# Side-chain changes in a minibinder against a Lacal_2735 family protein

The target is a Lacal_2735 family protein from Bacteroidales.

Target sequence, possibly one domain of the protein: MEKYNRIVIELYKKCFSDHINGKEIDENVVSEAQKELNFAIDKAKVHNEPTDELESLKEDINHLKYNLL

Starting binder sequence: SEIYRFDGELSPGSYQLMTFEKVDGKLDMIDVETITADEAEKVFKEAVARIPPPAAKEYERLRKSGGSSPLKVAELIAKYLLQ

The predicted pose of the binder on its target:
């Protein structure tokens, strides 16, 4: 989990919790999570670190965004 | 409050451990971490022993099919635990 910054983790937990409880997910929270995940992925690439776990989390967030539409 | 732990597959050999707290008819994800396949197998065995049989059967099916992403697992668990 150290490869995820704290902001990414909190946004991820909020999106999942809201989704599974049937609450409407805040579009701004999803967008912020996407931004933070993209930043974390770019940072991992700069440090020559694996990105596959971060890319998987990004895919899950993208699926939540589609459910908002 | 009840604490539940489930895993979802992030990538080959890499799993996400999701920890949920059930309070007042809602599930709150209170922790998430990356674990290995060996750790995930232990989490999986403990999880299926604690959840209703229909949920356990579906979770096993998802895991065997390779469709047990964290999101899919969380949706399944909510379906059976939040009736």
């Amino acid at each position: 989990m150290e490869k995820y910054n704290r902001i990414v983790i909190e946004l991820y937990k909020k999106c999942f919790s809201d989704h599974i409880n049937g609450k409407e997910i805040d579009e701004n929270v999803v967008s912020e999570a996407q931004k933070e995940l993209n930043f974390a992925i770019d940072k991992a690439k700069v440090h020559n670190e694996p990105t596959d776990e971060l890319e998987s989390l990004k895919e899950d967030i993208n699926h939540l965004k589609y459910n908002l539409l | 409050s009840e604490i539940y732990r489930f895993d979802g597959e992030l990538s080959p050999g890499s799993y996400q451990l999701m920890t949920f707290e059930k309070v007042d008819g809602k599930l709150d994800m209170i922790d998430v971490e990356t674990i290995t396949a060996d750790e995930a197998e232990k989490v999986f065995k403990e999880a299926v022993a604690r959840i209703p049989p229909p949920a356990a059967k579906e979770y096993e099916r998802l895991r065997k099919s390779g469709g047990s992403s964290p999101l899919k697992v969380a949706e399944l668990i909510a379906k059976y635990l939040l009736q």

Every structure and verdict here comes from a computed prediction of the interface, and none from a measurement.

## Step 1: L27S

Leu27, in the binder's third strand, rests against target Ile20 and makes a backbone hydrogen bond to target Asn21. What happens when it becomes serine?

Prediction: L27S is strongly disfavored by the calculation. No reliable placement on the target emerges. Serine keeps the same backbone groups, so the likely loss is leucine's nonpolar side chain.

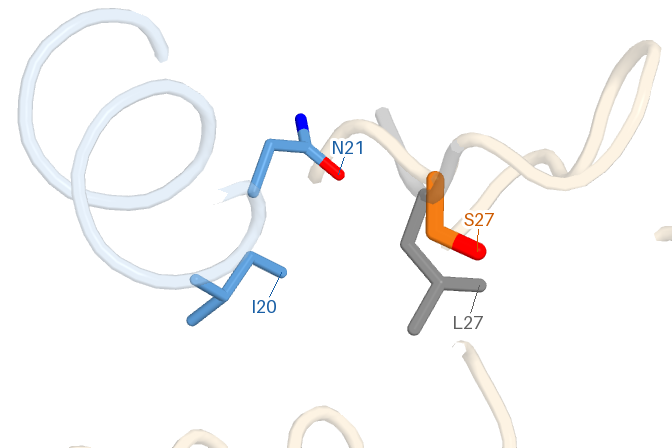
L27S is overlaid on the earlier pose, with the old side chain gray, the new one orange, and target Ile20 and Asn21 blue. In every panel, a dashed line is a polar contact in that particular model; some don't hold up in repeat predictions, and the text doesn't count them.

## Step 2: P70H

In the binder's third helix, Pro70 lies against target Phe16. How does histidine fare in its place?

Prediction: The calculation disfavors the change, and the binder's position becomes uncertain. A larger, more polar ring may fit poorly where compact proline meets the aromatic side chain.

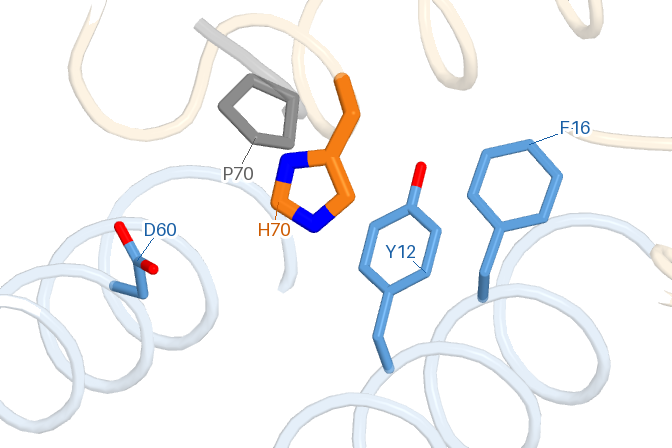
P70H is shown with target Tyr12, Phe16 and Asp60.

## Step 3: L10Q

Leu10, in the binder's first strand, contacts target Glu53 and Ser56, with a backbone hydrogen bond to the latter. What does glutamine do here?

Prediction: L10Q is favored by the calculation and enters the working design. Gln10 takes different partners, hydrogen bonding to target Tyr12 and lying against target His63, while binder Gln16 loses its packing with Tyr12. The benefit plausibly comes from the amide, which offers a hydrogen bond that leucine's side chain cannot make.

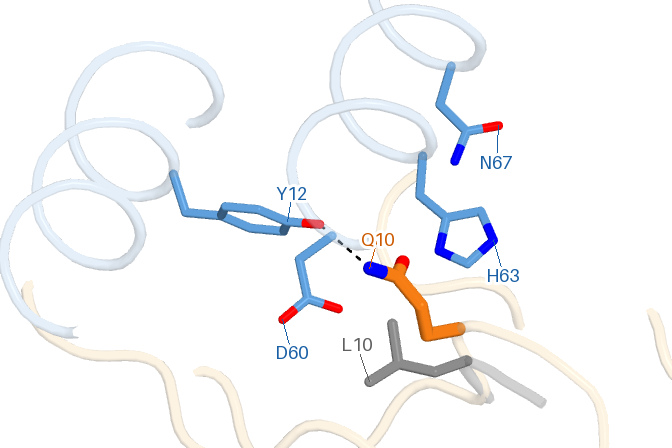
L10Q is shown with target Tyr12, Asp60, His63 and Asn67, with the old binder overlaid on the new pose.

## Step 4: M29L

Met29, in the binder's third strand, touches target Lys13 and Phe16, and its backbone hydrogen bonds to target Ser17. How does leucine, another nonpolar residue, compare?

Prediction: Leucine is strongly disfavored, and the complex cannot be modelled with confidence. Nonpolar character alone seems insufficient; the site probably depends on methionine's long, flexible, unbranched shape.

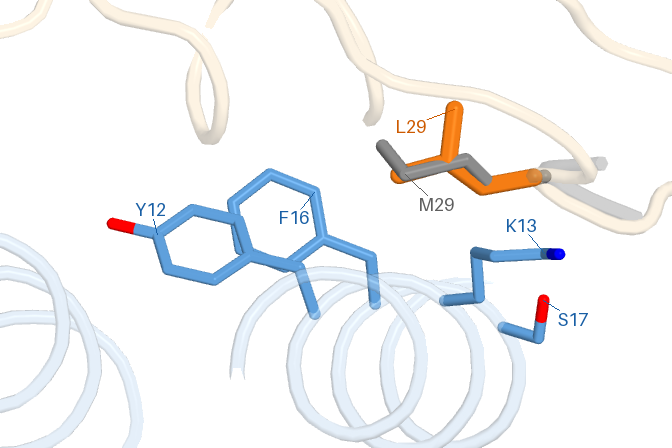
M29L appears beside target Tyr12, Lys13, Phe16 and Ser17.

## Step 5: A78I

Ala78 meets target Ile20 from the binder's third helix. What follows from enlarging it to isoleucine?

Prediction: The calculation disfavors A78I by a wide margin and finds no dependable binding arrangement. Alanine already reaches Ile20, so a branched side chain may crowd the helix away from the target.

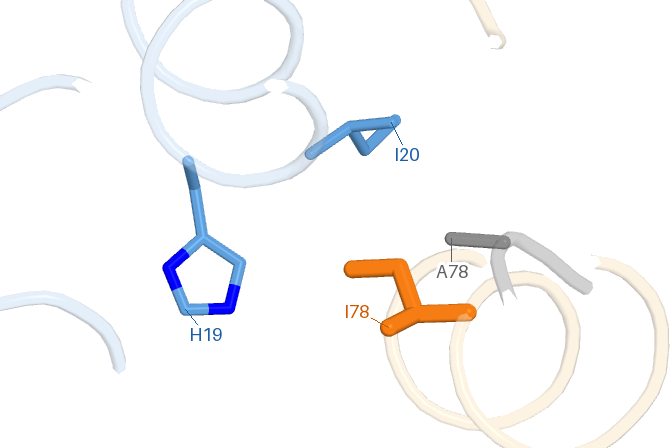
A78I is drawn with target His19 and Ile20.

## Step 6: F20W and M29W

Phe20, in the binder's second strand, contacts target Ile20. Binder Met29 lies against target Lys13 and Phe16 and has its backbone bond to Ser17. What if both become tryptophan?

Prediction: The pair is strongly disfavored, with no trustworthy pose to inspect. Two bulky indole rings may overfill this part of the interface, though the effect cannot be assigned to either change alone.

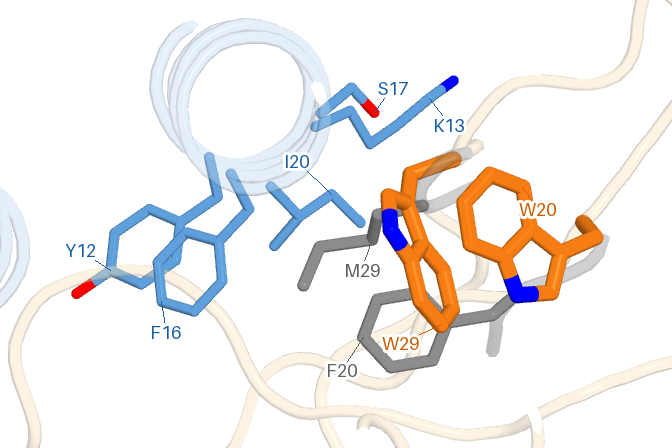
F20W and M29W are overlaid on the earlier pose, with target Tyr12, Lys13, Phe16, Ser17 and Ile20.

## Step 7: L27F

Binder Leu27 still touches target Ile20 and bonds through its backbone to target Asn21. How does an aromatic side chain fare there?

Prediction: Phenylalanine is disfavored by the calculation. It keeps the backbone bond but loses the Ile20 contact. Binder Ala74 and Ile77 now reach Ile20, while binder Met18, Leu71 and Glu75 lose interactions with target Phe16, Leu68 and His19, respectively. Together with L27S, this suggests that leucine's size and shape suit the site.

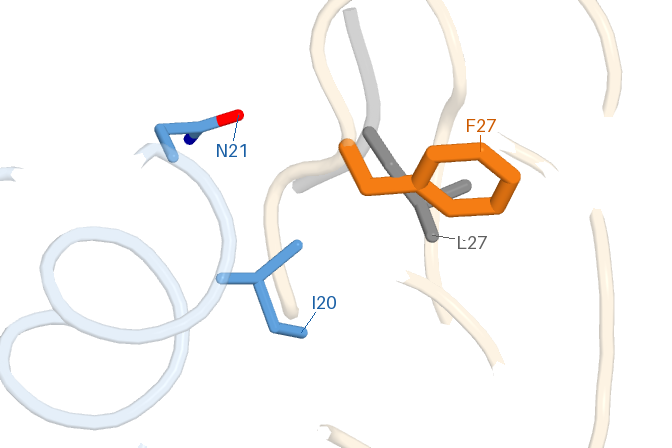
L27F is shown beside target Ile20 and Asn21.

## Step 8: Q16L and D28T

Gln16, in the binder's second strand, now only grazes target Tyr12. Asp28, in its third strand, has similarly faint contact with target Ser17. What comes of changing them to leucine and threonine?

Prediction: The calculation favors the pair, and both join the working design. Leu16 settles against Tyr12, while Thr28 remains at the fringe of Ser17. Nonpolar contact with the tyrosine ring could help, as could threonine's preference for strands, but neither change is tested alone.

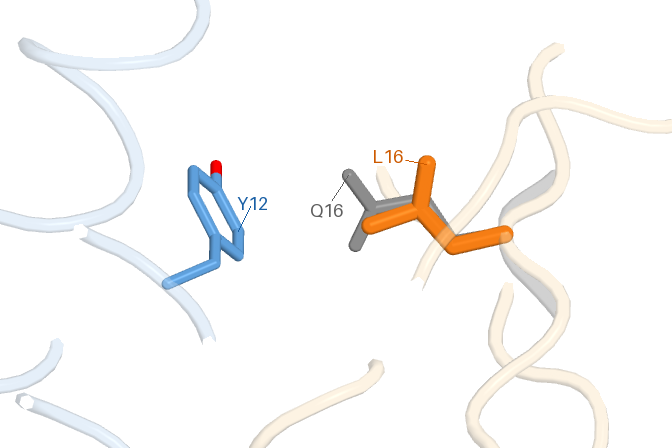
Q16L is drawn with target Tyr12.

## Step 9: L71F

In the working design, Leu71 of the third helix touches target His19, Asn67 and Leu68. What is the effect of phenylalanine?

Prediction: L71F is favored and is carried forward. The ring contacts target Phe16, His63, Leu64, Asn67 and Leu68. Binder Ala74 and Leu82 gain contact with target Ile20, although binder Glu75 loses its hydrogen bond to target His19. The broader ring probably fills the largely nonpolar space between the target's helices more completely.

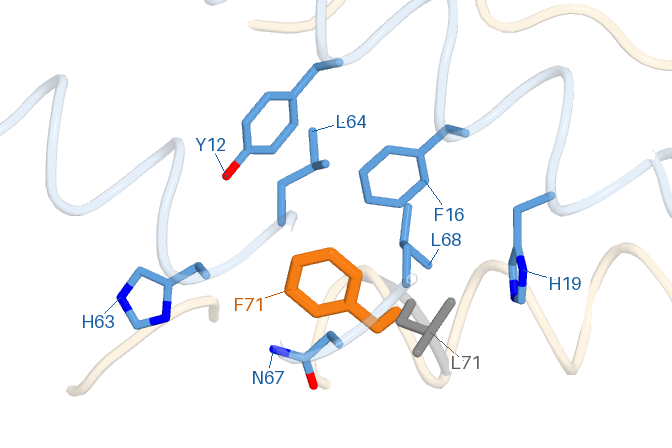
L71F appears among target Tyr12, Phe16, His19, His63, Leu64, Asn67 and Leu68.

## Step 10: K26F

Lys26, in the binder's third strand, just brushes target Asn21. What happens with phenylalanine at this position?

Prediction: This change is heavily disfavored by the calculation. Phe26 lies against target Asn21 and Lys23, but the binder shifts. Its Gln10 leaves target Tyr12 and His63 for Glu53 and Ser56, its Ser11 bonds to target Asp52, and its Pro70 loses target Phe16. The new local contact seems to come at the expense of the wider fit.

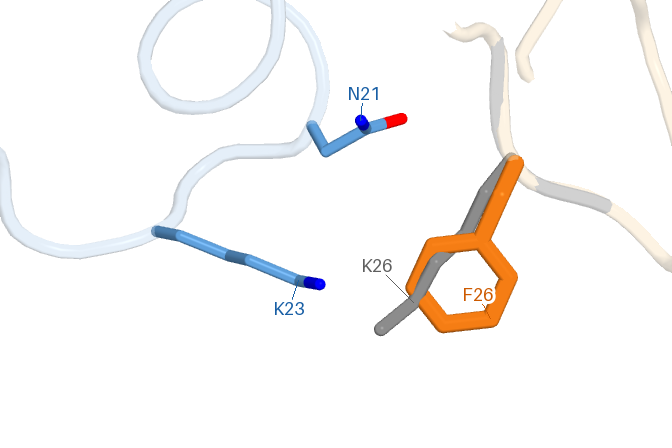
K26F is shown with target Asn21 and Lys23, with the old binder overlaid on the new pose.

## Step 11: P70A

Binder Pro70 sits against target Phe16 in the working design. How does the smaller alanine compare?

Prediction: The calculation strongly disfavors it. The pose moves, leaving Ala70 in only glancing contact with target Tyr12 and Asp60. Binder Gln10 trades target Tyr12 and His63 for Tyr4, Glu53 and Ser56, and binder Phe71 loses target Asn67. Since histidine is also disfavored, proline's particular shape or backbone rigidity may help seat this helix.

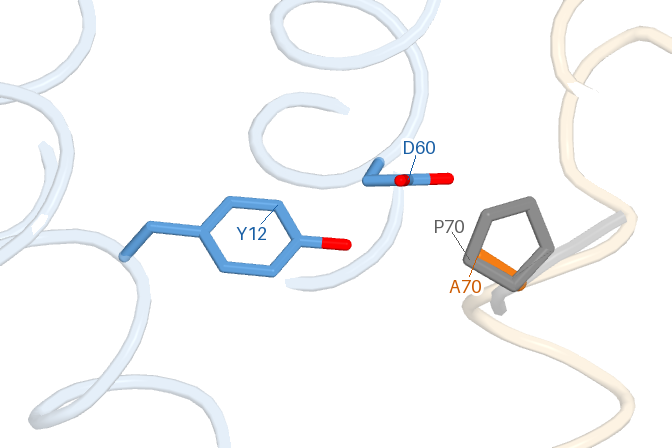
P70A is shown with target Tyr12 and Asp60, with the old binder superimposed on the new pose.

## Step 12: K26S

Binder Lys26 has only marginal contact with target Asn21. What if it becomes serine?

Prediction: The calculation is essentially indifferent, and the working design keeps lysine. Ser26 also skims Asn21, while binder Ala74 and Leu82 lose contact with target Ile20. Lysine's charge and length appear dispensable, so the trouble with K26F more likely lies in the added ring.

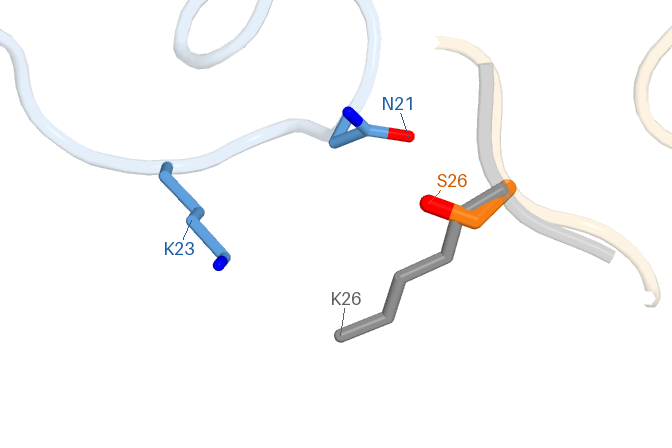
K26S is drawn beside target Asn21 and Lys23.

## Step 13: T28L

Thr28, in the binder's third strand, lightly touches target Ser17. What does leucine do in its place?

Prediction: T28L is strongly disfavored. Leu28 has no consistent partner on the target, and losing so faint a contact hardly explains the result. Leucine may be less able to support the strand between binder Leu27 and Met29, both of which make backbone bonds to the target.

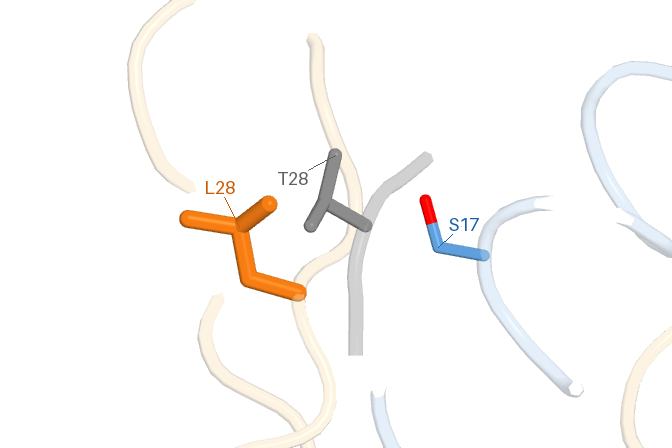
T28L appears with target Ser17.

## Step 14: E75L

Glu75, in the binder's third helix, now makes only slight contact with target His19. How does a nonpolar leucine fare?

Prediction: Leucine is disfavored by a large margin, and no clear docking arrangement emerges. The slight contact does not account for this. Glutamate hydrogen bonds to His19 in some of the other models, so a polar side chain may matter here.

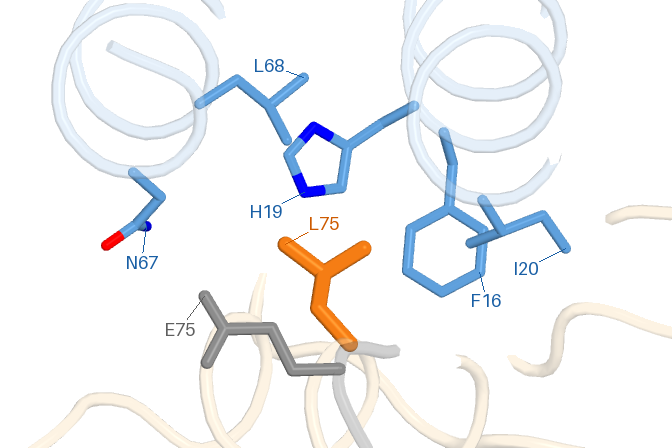
E75L is shown with target Phe16, His19, Ile20, Asn67 and Leu68.

## Step 15: M29A

Binder Met29 now spans target Tyr12, Lys13 and Phe16, alongside its backbone bond to target Ser17. What follows from shortening it to alanine?

Prediction: The calculation heavily disfavors M29A. Ala29 retains Lys13 and the backbone bond but reaches neither aromatic ring. Binder Val32 moves from target Ile9 to those rings, and binder Phe71 and Ala74 lose target His63 and Phe16, respectively, although binder Glu75 regains its bond to target His19. As with leucine, methionine's flexible reach seems to be what is missing.

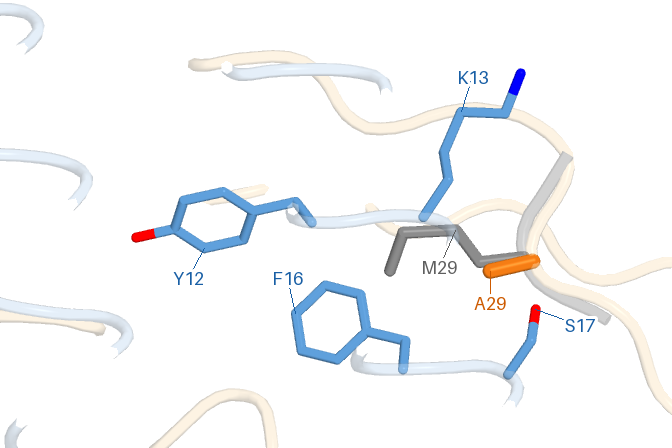
M29A is drawn with target Tyr12, Lys13, Phe16 and Ser17.

## Step 16: L16W

In the current working design, Leu16 of the second strand only skims target Tyr12. What is the effect of tryptophan?

Prediction: L16W is disfavored by the calculation. Trp16 rests against target Tyr12 and Asp60, and binder Phe71 also reaches Tyr12, but binder Gln10 loses target His63. The large ring may disturb its neighbors enough to outweigh the added contact.

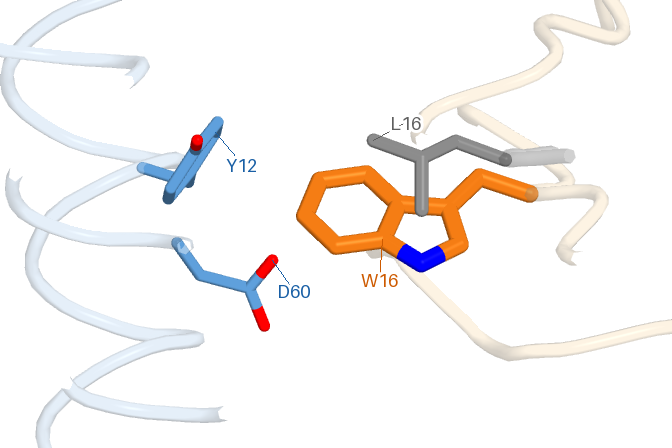
L16W appears beside target Tyr12 and Asp60.

## Step 17: D31L

Asp31, in the binder's third strand, lies just within reach of target Lys13. What happens when it becomes leucine?

Prediction: The change is strongly disfavored, and the binder cannot be placed reliably. Opposite charges attract without close packing, so removing the carboxylate near Lys13 may cost more than the light contact suggests.

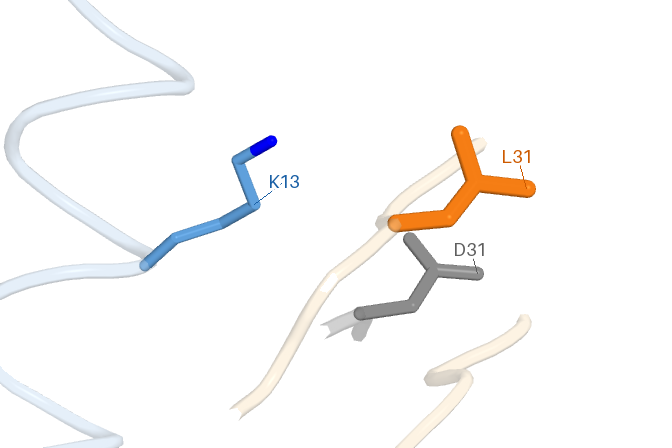
D31L is shown with target Lys13.

## Step 18: F20Y

Binder Phe20 leans on target Ile20 from the second strand. What does adding a hydroxyl to its ring do?

Prediction: The calculation disfavors tyrosine. Tyr20 still meets Ile20, so the contacts leave the difference unexplained. One possibility is the cost of placing a polar group in nonpolar surroundings.

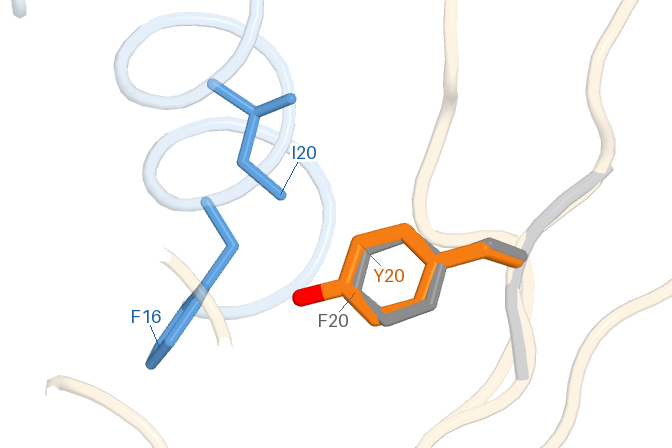
F20Y is drawn with target Phe16 and Ile20.

## Step 19: A74Y

Ala74, in the binder's third helix, touches target Phe16 and Ile20. How does tyrosine compare?

Prediction: A74Y is strongly disfavored by the calculation. Tyr74 keeps both partners, but binder Leu27 loses its backbone bond to target Asn21, and binder Leu82 parts from target Ile20. The extra bulk probably pries the neighboring surfaces apart.

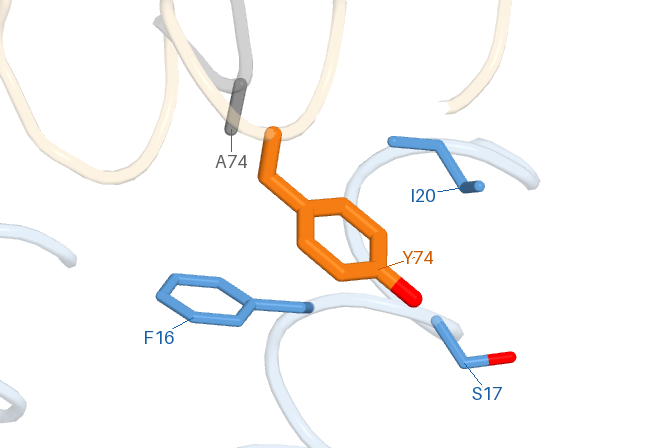
A74Y appears with target Phe16, Ser17 and Ile20.

## The design with L10Q, Q16L, D28T and L71F

The best design overall is the working design reached in step 9. The calculation favors it strongly over the start, and its interface is predicted with confidence.

Final binder sequence: SEIYRFDGEQSPGSYLLMTFEKVDGKLTMIDVETITADEAEKVFKEAVARIPPPAAKEYERLRKSGGSSPFKVAELIAKYLLQ

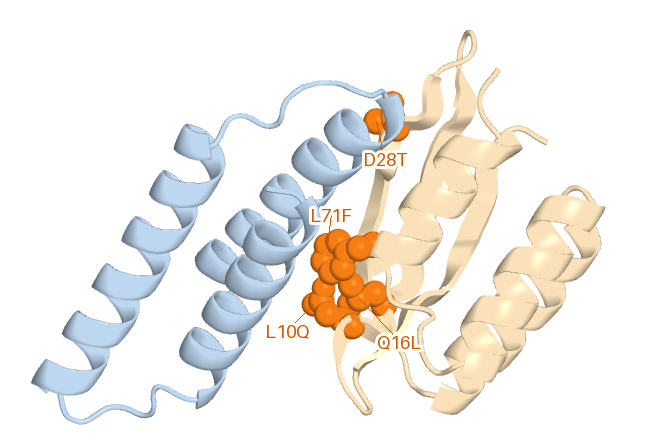
The whole final complex is shown with the target pale blue, the binder pale orange, and the side chains changed by L10Q, Q16L, D28T and L71F as orange spheres.

## What this target wants from a binder

The predictions favor a closely fitted nonpolar surface around target Phe16 and Ile20. On the binder, that means flexible methionine at 29, proline at 70, and phenylalanine at 71 reaching across to target His63, Leu64, Asn67 and Leu68. Small alanines are preferred at binder positions 74 and 78, and phenylalanine at 20. Binder Ile77 and Leu82 complete the cover of target Ile20, while binder Val32 meets target Ile9.

The favored polar links run from binder Gln10 to target Tyr12, and from the backbones of binder Leu27 and Met29 to target Asn21 and Ser17. Leucine is the best of the residues tried at binder position 27, and Leu16 and Thr28 are favored as a pair. Position 26 accepts lysine or serine.

The predictions argue against bulky replacements at binder positions 74 and 78, tryptophan at 16, and shortening or branching Met29. They also disfavor large nonpolar residues at the lightly touching polar positions 26, 28, 31 and 75. In these models, an added contact is worth having only when the rest of the interface stays well seated.